Biochemist: A lone tyrosine stands on a helix in the site we are considering, on a TIR domain-containing protein. The target sequence is MGGGSGGSFFGGGGSYGGSDETDKLENIAREELQKPAPVERRKVFISFQHEDKQLVEFLRGQAKNENSKLDFIDMSLQVPFNSENAEYIRQGIRLRIKQCSVTTVMVTDKTHQSDWVNWEIRESIKLGKGVVVIDNRSNSSVPMPAAITENKSNVKVVPWKHKEIMDAVNEQAENR

The starting minibinder is NHDPSPFLKAEKEDGKWKAEAEVTQYNDDGSKKVVYAAKESGLTSSELDKFLEKLFSEADKAMQ

Computed backbone of the complex, before any changes:
Amino acid sequence: MGGGSGGSFFGGGGSYGGSDETDKLENIAREELQKPAPVERRKVFISFQHEDKQLVEFLRGQAKNENSKLDFIDMSLQVPFNSENAEYIRQGIRLRIKQCSVTTVMVTDKTHQSDWVNWEIRESIKLGKGVVVIDNRSNSSVPMPAAITENKSNVKVVPWKHKEIMDAVNEQAENR
Amino acid sequence: NHDPSPFLKAEKEDGKWKAEAEVTQYNDDGSKKVVYAAKESGLTSSELDKFLEKLFSEADKAMQ
Repeated sequence: MGGGSGGSFFGGGGSYGGSDETDKLENIAREELQKPAPVERRKVFISFQHEDKQLVEFLRGQAKNENSKLDFIDMSLQVPFNSENAEYIRQGIRLRIKQCSVTTVMVTDKTHQSDWVNWEIRESIKLGKGVVVIDNRSNSSVPMPAAITENKSNVKVVPWKHKEIMDAVNEQAENR
Repeated sequence: NHDPSPFLKAEKEDGKWKAEAEVTQYNDDGSKKVVYAAKESGLTSSELDKFLEKLFSEADKAMQ
């Protein structure tokens, strides 16, 4: 279900006037060849601890309000990380990360304690995905998730500001 | 199309699983809608895996 035709709107596709049918057709063909490809909707996996679900809802709302070309994929969990079913859950999350070009991580004061978030970051990197960290900690003395500290060269850390997030997501998606 | 968000809560109680799941869709106008909800208790581990399979299936359907 990638971005499909919904994200393919072309602004200003009008033909240039020609004096006859041949000239008109040549102008239309030239314009189509020179048009940029439609902007596909970008799939982003959002990693967060369950307690931050409301913040992630605000993030979704901000992206919609700014008319961003983003499709969000996430999974919210209140399940033991080391349970007998955890590997099945990890497989489901892995498939969702694979559908995305970028993993975005909402980091607040307790996020470093989340085994699921740390695993999701490490898995994203193993799968060759870009990682954007939204730093929403109350201050810099609060620890980052260990997966971020271990992988500084693979992540881009930004404040919670829409432009900085979008710039980082686009940059990280290009590094595939 | 709407961004589906699956939720799973599961905990072991007296040797069996108690599980709760939802799939929420977020609409372009900022509203949200629960399009799948389920609760089960007394599940064995294999029954919980089937519960998860259903959750993932419903989440995938909601992306359509």

How do they meet?

Structural biologist: The binder's first strand pairs with a target strand, while its helix lies against that tyrosine, Y88, and its neighbours. Every structure here, like every gain, loss or tie, is a computational estimate rather than a measurement. Each round mutates the incumbent, the best binder so far, and only an improvement replaces it.

Biochemist: Suppose P6->H and L8->S were present. Would this be a poorer binder?

Structural biologist: Yes, a poorer one, by prediction. Both positions still pair with the target's backbone, but serine gives up leucine's packing against target M75, L77, V79 and I89. Leaving that hydrophobic patch uncovered is a plausible cause, though histidine may contribute.

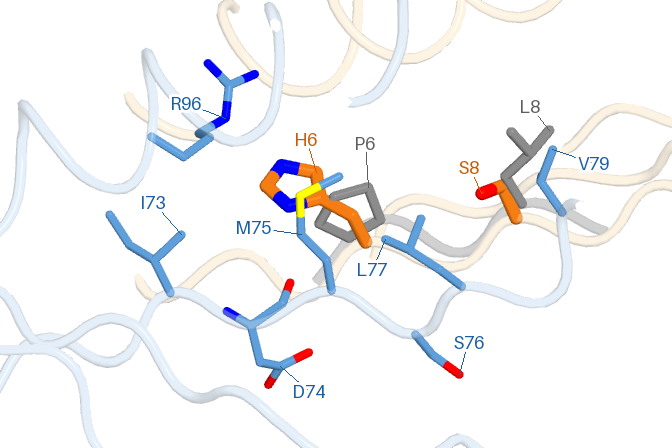
L8->S and P6->H near target M75, L77 and V79, with old side chains gray, new ones orange and target residues blue. Only one of the repeated predictions is pictured each time, with dashes for its possible hydrogen bonds; the discussion ignores those that don't recur across predictions.

Biochemist: Does D3->H with E53->L sacrifice binding strength?

Structural biologist: Yes, predicted strength falls. Histidine hydrogen-bonds to target D71 but loses aspartate's salt bridge to R60 and its bond to the F72 backbone. Binder position 53, which only grazes target Y88 as glutamate, has no lasting contact as leucine.

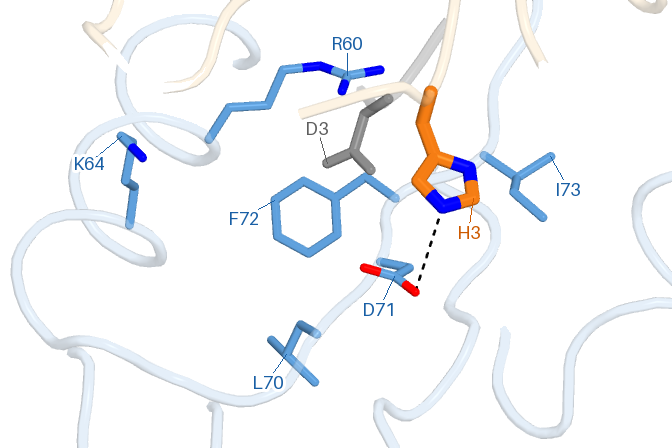
D3->H beside target R60, D71, F72 and I73.

Biochemist: Would D3->K with W17->K hurt how the binder sticks?

Structural biologist: Yes, it's predicted to hurt badly. The variant cannot be placed reliably, so its contacts are unknown. Presumably a positive charge is unwelcome beside target R60, and lysine poorly replaces a tryptophan that covers target P80 and S83 and hydrogen-bonds to E84.

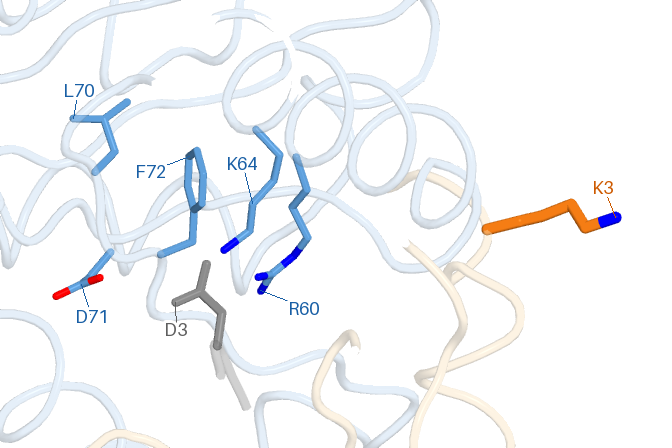
D3->K, laid onto the earlier design's pose, near target R60, K64 and D71.

Biochemist: Weaker or stronger: the binder with P4->V and D49->N?

Structural biologist: Stronger, in the model, so both mutations enter the incumbent. Asparagine keeps the hydrogen bond to target N85 and adds packing against Y88, while valine, like proline, hardly meets the target. Binder S5 and E53 gain hydrogen bonds to target K53 and Y88 respectively, although binder F56 leaves that tyrosine. Neither mutation can take sole credit.

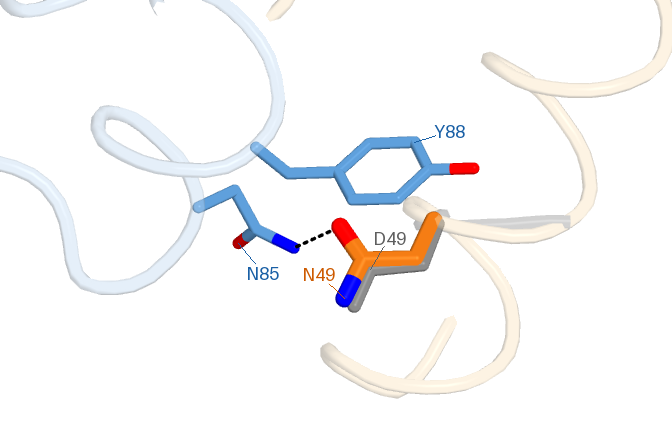
D49->N beside target N85 and Y88.

Biochemist: How is the thermodynamic favourability of binding affected by D3->L with N49->Y?

Structural biologist: It is computed to go down. Leucine touches target D71 but cannot form the salt bridge to R60. Tyrosine still rests against target Y88, without the hydrogen bond to N85. Both mutations give up a polar partner.

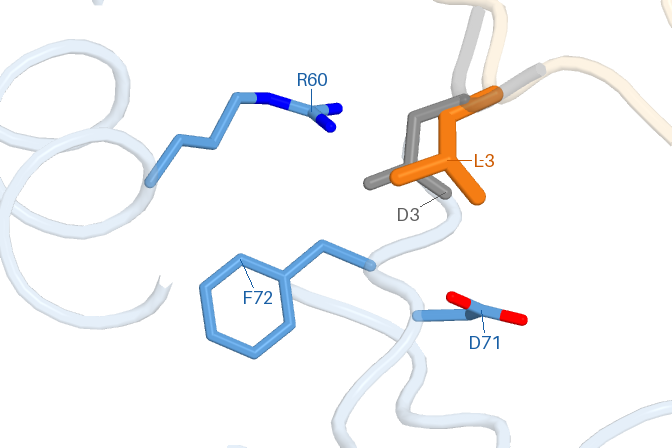
D3->L beside target R60, D71 and F72.

Biochemist: How do F7->E and Y26->F look for binding?

Structural biologist: Unremarkable, with predicted binding about unchanged, so neither is kept. Glutamate trades packing against target H50 and Q78 for a salt bridge to K53. Phenylalanine loses the hydrogen bond to target E57 but still lies against E57 and R60. Gains and losses may cancel.

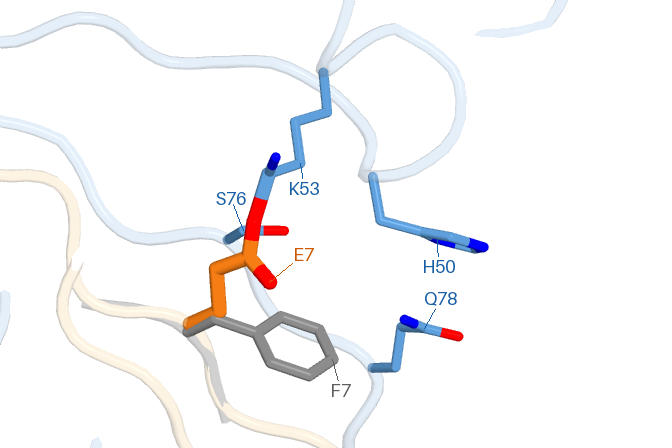
F7->E among target H50, K53, S76 and Q78.

Biochemist: Suppose N49->Y came with F56->H. Would the binder be poorer?

Structural biologist: Yes, far poorer, the model says. The bond from position 49 to target N85 goes again. Histidine keeps contact with target M75 and hydrogen-bonds to R96, but loses phenylalanine's packing against G92 and R96. Glycine leaves an open patch on a helix, which may suit the larger, nonpolar ring.

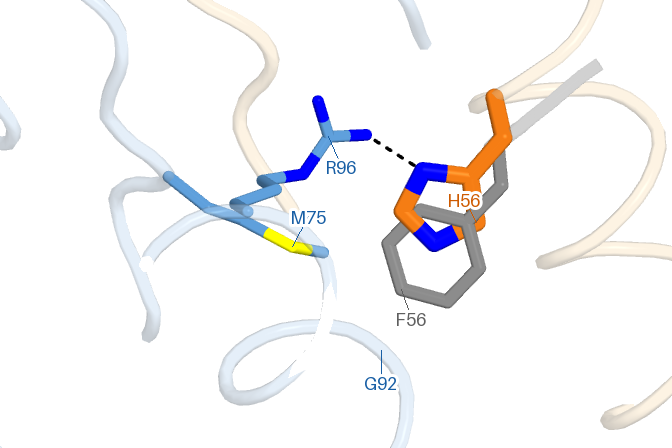
F56->H beside target M75, G92 and R96.

Biochemist: Does V4->A with L8->W sacrifice strength?

Structural biologist: Yes, a large loss is predicted. Alanine remains at the fringe of the interface. Tryptophan reaches target M75, L77 and V79 but no longer I89, and binder W17 comes off target P80. The new side chain may be too bulky, though these modest contact changes don't explain so large a drop.

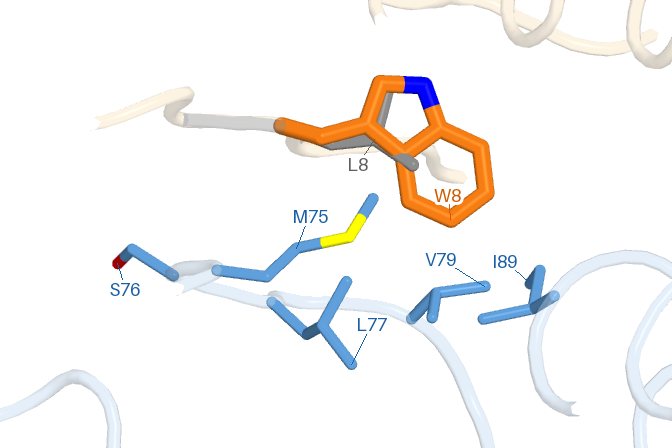
L8->W near target M75, L77, V79 and I89, with the old binder laid onto the new pose.

Biochemist: Would L8->I with N49->E hurt?

Structural biologist: No, the prediction shows no real effect, and the incumbent stays. Isoleucine keeps the strand pairing and target M75 and V79, while losing L77 and I89. Glutamate touches target Y88 without bonding to N85. Apparently those lost contacts are not indispensable.

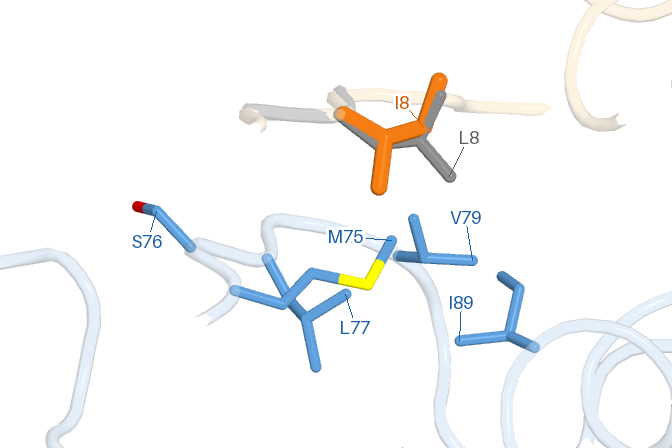
L8->I near target M75, L77, V79 and I89.

Biochemist: Weaker or stronger with D3->S alone?

Structural biologist: Weaker, as modelled. Serine retains the hydrogen bond to the backbone of target F72, but loses the R60 salt bridge and the packing on D71 and F72. As a single mutation, it suggests that an acid is worth having here, despite the like charge of target D71 nearby.

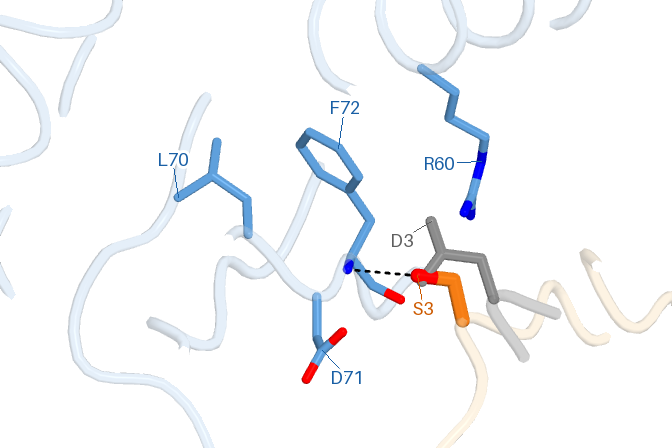
D3->S beside target R60, D71 and F72.

Biochemist: What do K9->P and E53->L do to the favourability of binding?

Structural biologist: It is predicted to drop sharply. Proline scarcely reaches target Q78, which lysine lies against, and leucine loses glutamate's hydrogen bond and packing with target Y88. Binder L8 also loses target M75, V79 and I89. Proline's constrained backbone may distort the strand and dislodge its neighbour.

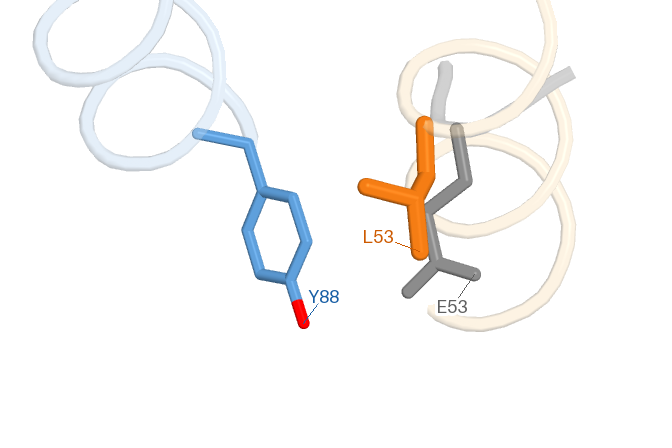
E53->L beside target Y88.

Biochemist: How does Y26->L look?

Structural biologist: Poor; modelled binding deteriorates. Leucine still meets target R60, but loses both the packing and the hydrogen bond with E57. Phenylalanine keeps that packing in its neutral round, so the ring probably matters more than the hydroxyl.

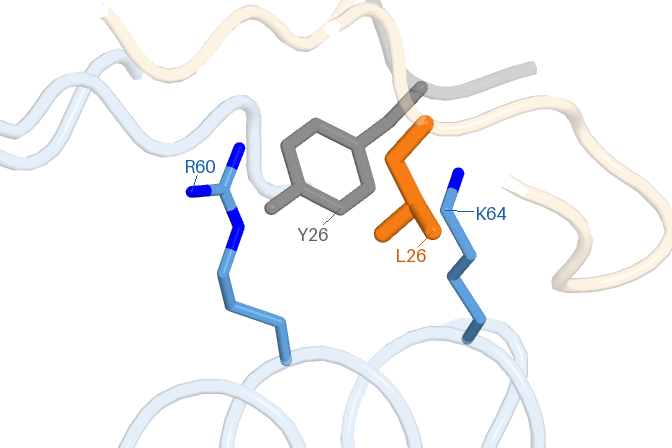
Y26->L near target R60 and K64, with the old binder laid onto the new pose.

Biochemist: Suppose K9->L were present. A poorer binder?

Structural biologist: Yes, it is expected to be poorer. Leucine touches target Q78 just as lysine does, so the local contacts offer no explanation. Farther away, binder E53 loses its hold on target Y88, which might contribute.

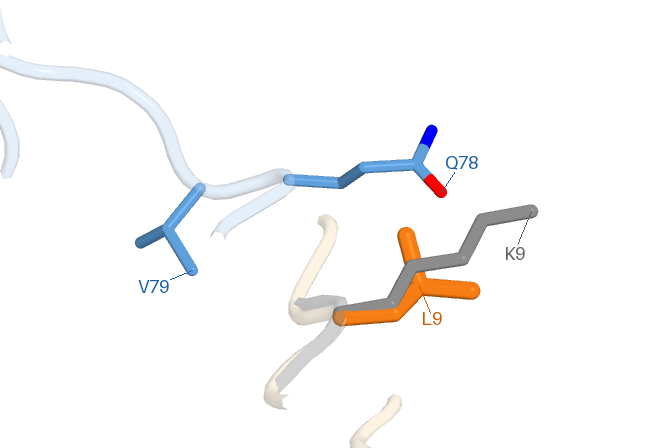
K9->L beside target Q78 and V79.

Biochemist: Does L8->Y sacrifice strength?

Structural biologist: No, predicted strength is preserved, and the incumbent keeps leucine. Tyrosine maintains the backbone pairing and covers target L77, V79 and I89, though not M75. The patch seems able to accommodate a single ring.

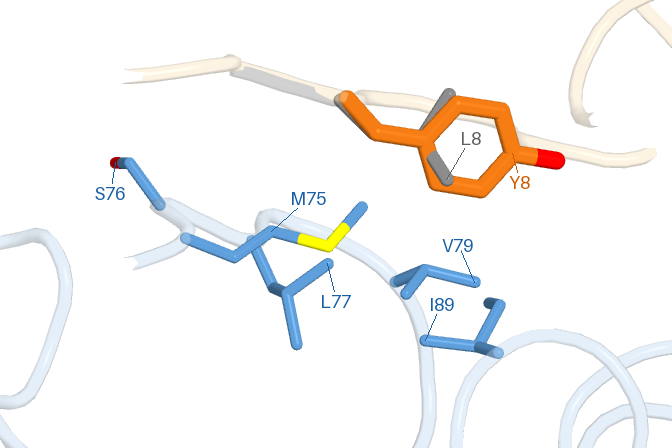
L8->Y near target M75, L77, V79 and I89.

Biochemist: Would D3->S with D60->E hurt?

Structural biologist: Yes, it's predicted to hurt. Binder E60 keeps the salt bridge to target R96 and adds a hydrogen bond to Q99. Serine again lacks the bridge to target R60, and the extra bond apparently fails to make up for it.

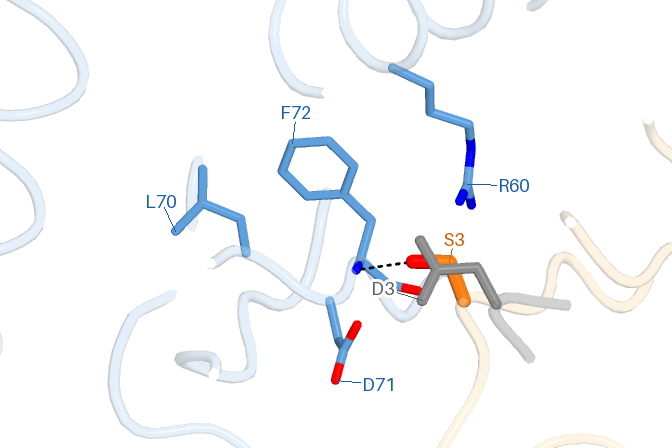
D3->S near target R60, L70, D71 and F72.

Biochemist: Weaker or stronger with E53->D?

Structural biologist: Stronger, by prediction, and it joins the incumbent. Either acid hydrogen-bonds to target Y88 and packs against it. Elsewhere, binder P6 gains contact with target D74, while binder D3 and S5 lose contacts with target D71 and K53. None of that clearly explains the gain; perhaps the shorter side chain gives up less freedom on binding.

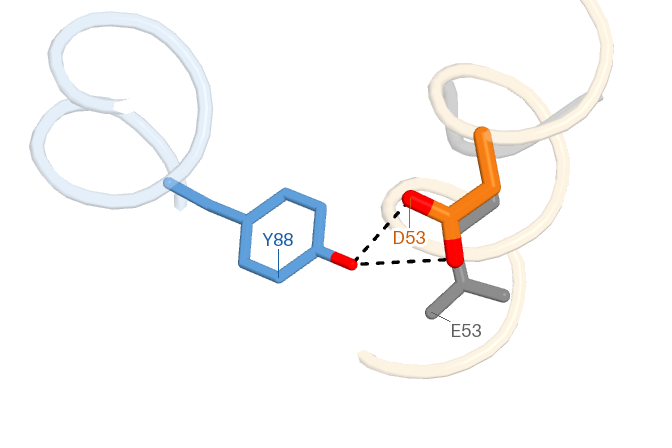
E53->D beside target Y88.

Biochemist: How is favourability affected by A10->H with Y26->I?

Structural biologist: It goes down steeply in the model. Isoleucine, like leucine, keeps target R60 but loses E57. Histidine retains alanine's contacts with target Q78 and V79, yet binder F7 and W17 come away from target H50 and P80. Crowding at position 10 may compound the loss of the ring.

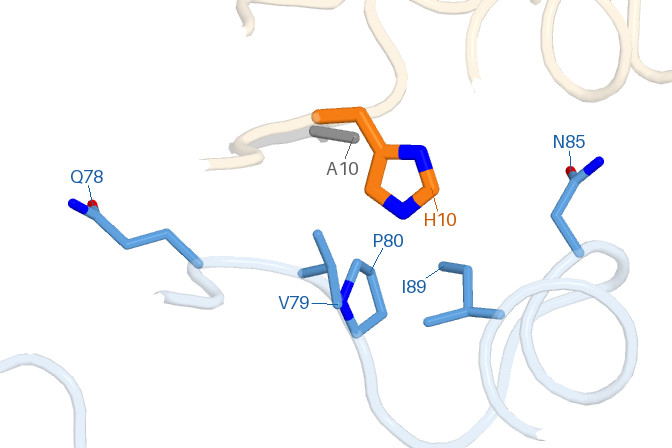
A10->H near target Q78, V79 and P80.

Biochemist: How do D3->E and P6->S look?

Structural biologist: Promising: predicted binding improves, and both are kept. Glutamate forms salt bridges with both R60 and K64 on the target, although binder D28 loses its own bridge to K64. Serine has the backbone NH that proline lacks, and pairs with target D74 as well as S76. Binder V4 now pairs with the backbone of target F72 and D74 too. Longer reach and extended strand pairing could both help, but their shares cannot be separated.

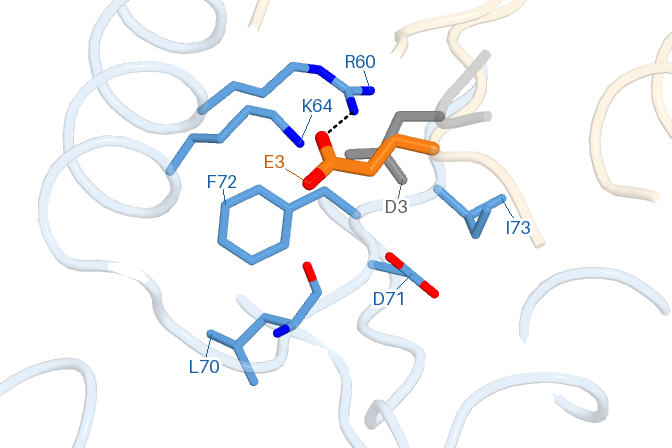
D3->E beside target R60, K64, D71 and F72.

Biochemist: Which design is best overall?

Structural biologist: The one carrying D3->E, P4->V, P6->S, D49->N and E53->D. It is predicted to bind far better than the starting design, with a confidently modelled interface. Its sequence is NHEVSSFLKAEKEDGKWKAEAEVTQYNDDGSKKVVYAAKESGLTSSELNKFLDKLFSEADKAMQ

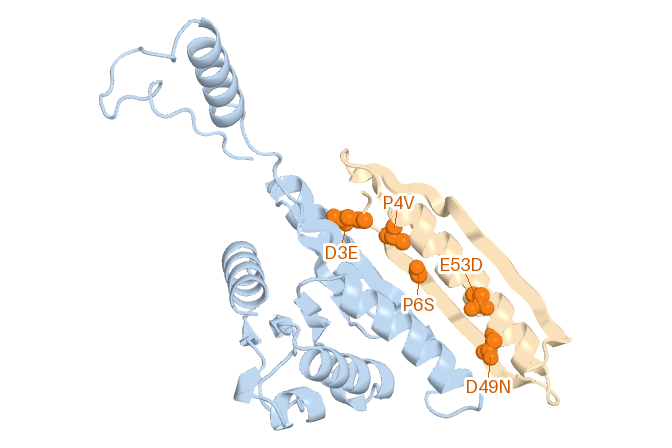
The whole final complex, with the target pale blue, the binder pale orange and the side chains that differ from the start as orange spheres.

Biochemist: So what does this target want from a binder?

Structural biologist: The predictions favour a strand, binder positions 4 to 10, whose backbone pairs along target F72 to Q78. They favour an acid at position 3, facing target R60 and K64; leucine at 8 on the hydrophobic patch, with isoleucine or tyrosine tolerated; and an aromatic ring at 26 against target E57 and R60. Lysine at 9 is worth keeping, and probably alanine at 10 and tryptophan at 17.

On the binder's helix, they favour aspartate at 53 against target Y88. The best design also has asparagine at 49 by target N85, phenylalanine at 56 over target G92 and an acid at 60 by target R96, though no single mutation isolates these.

They argue against removing the acid at 3 or putting an aliphatic residue at 26. On the less certain evidence of paired mutations, they also disfavour serine or tryptophan at 8, proline at 9, tyrosine at 49, leucine at 53 and histidine at 56.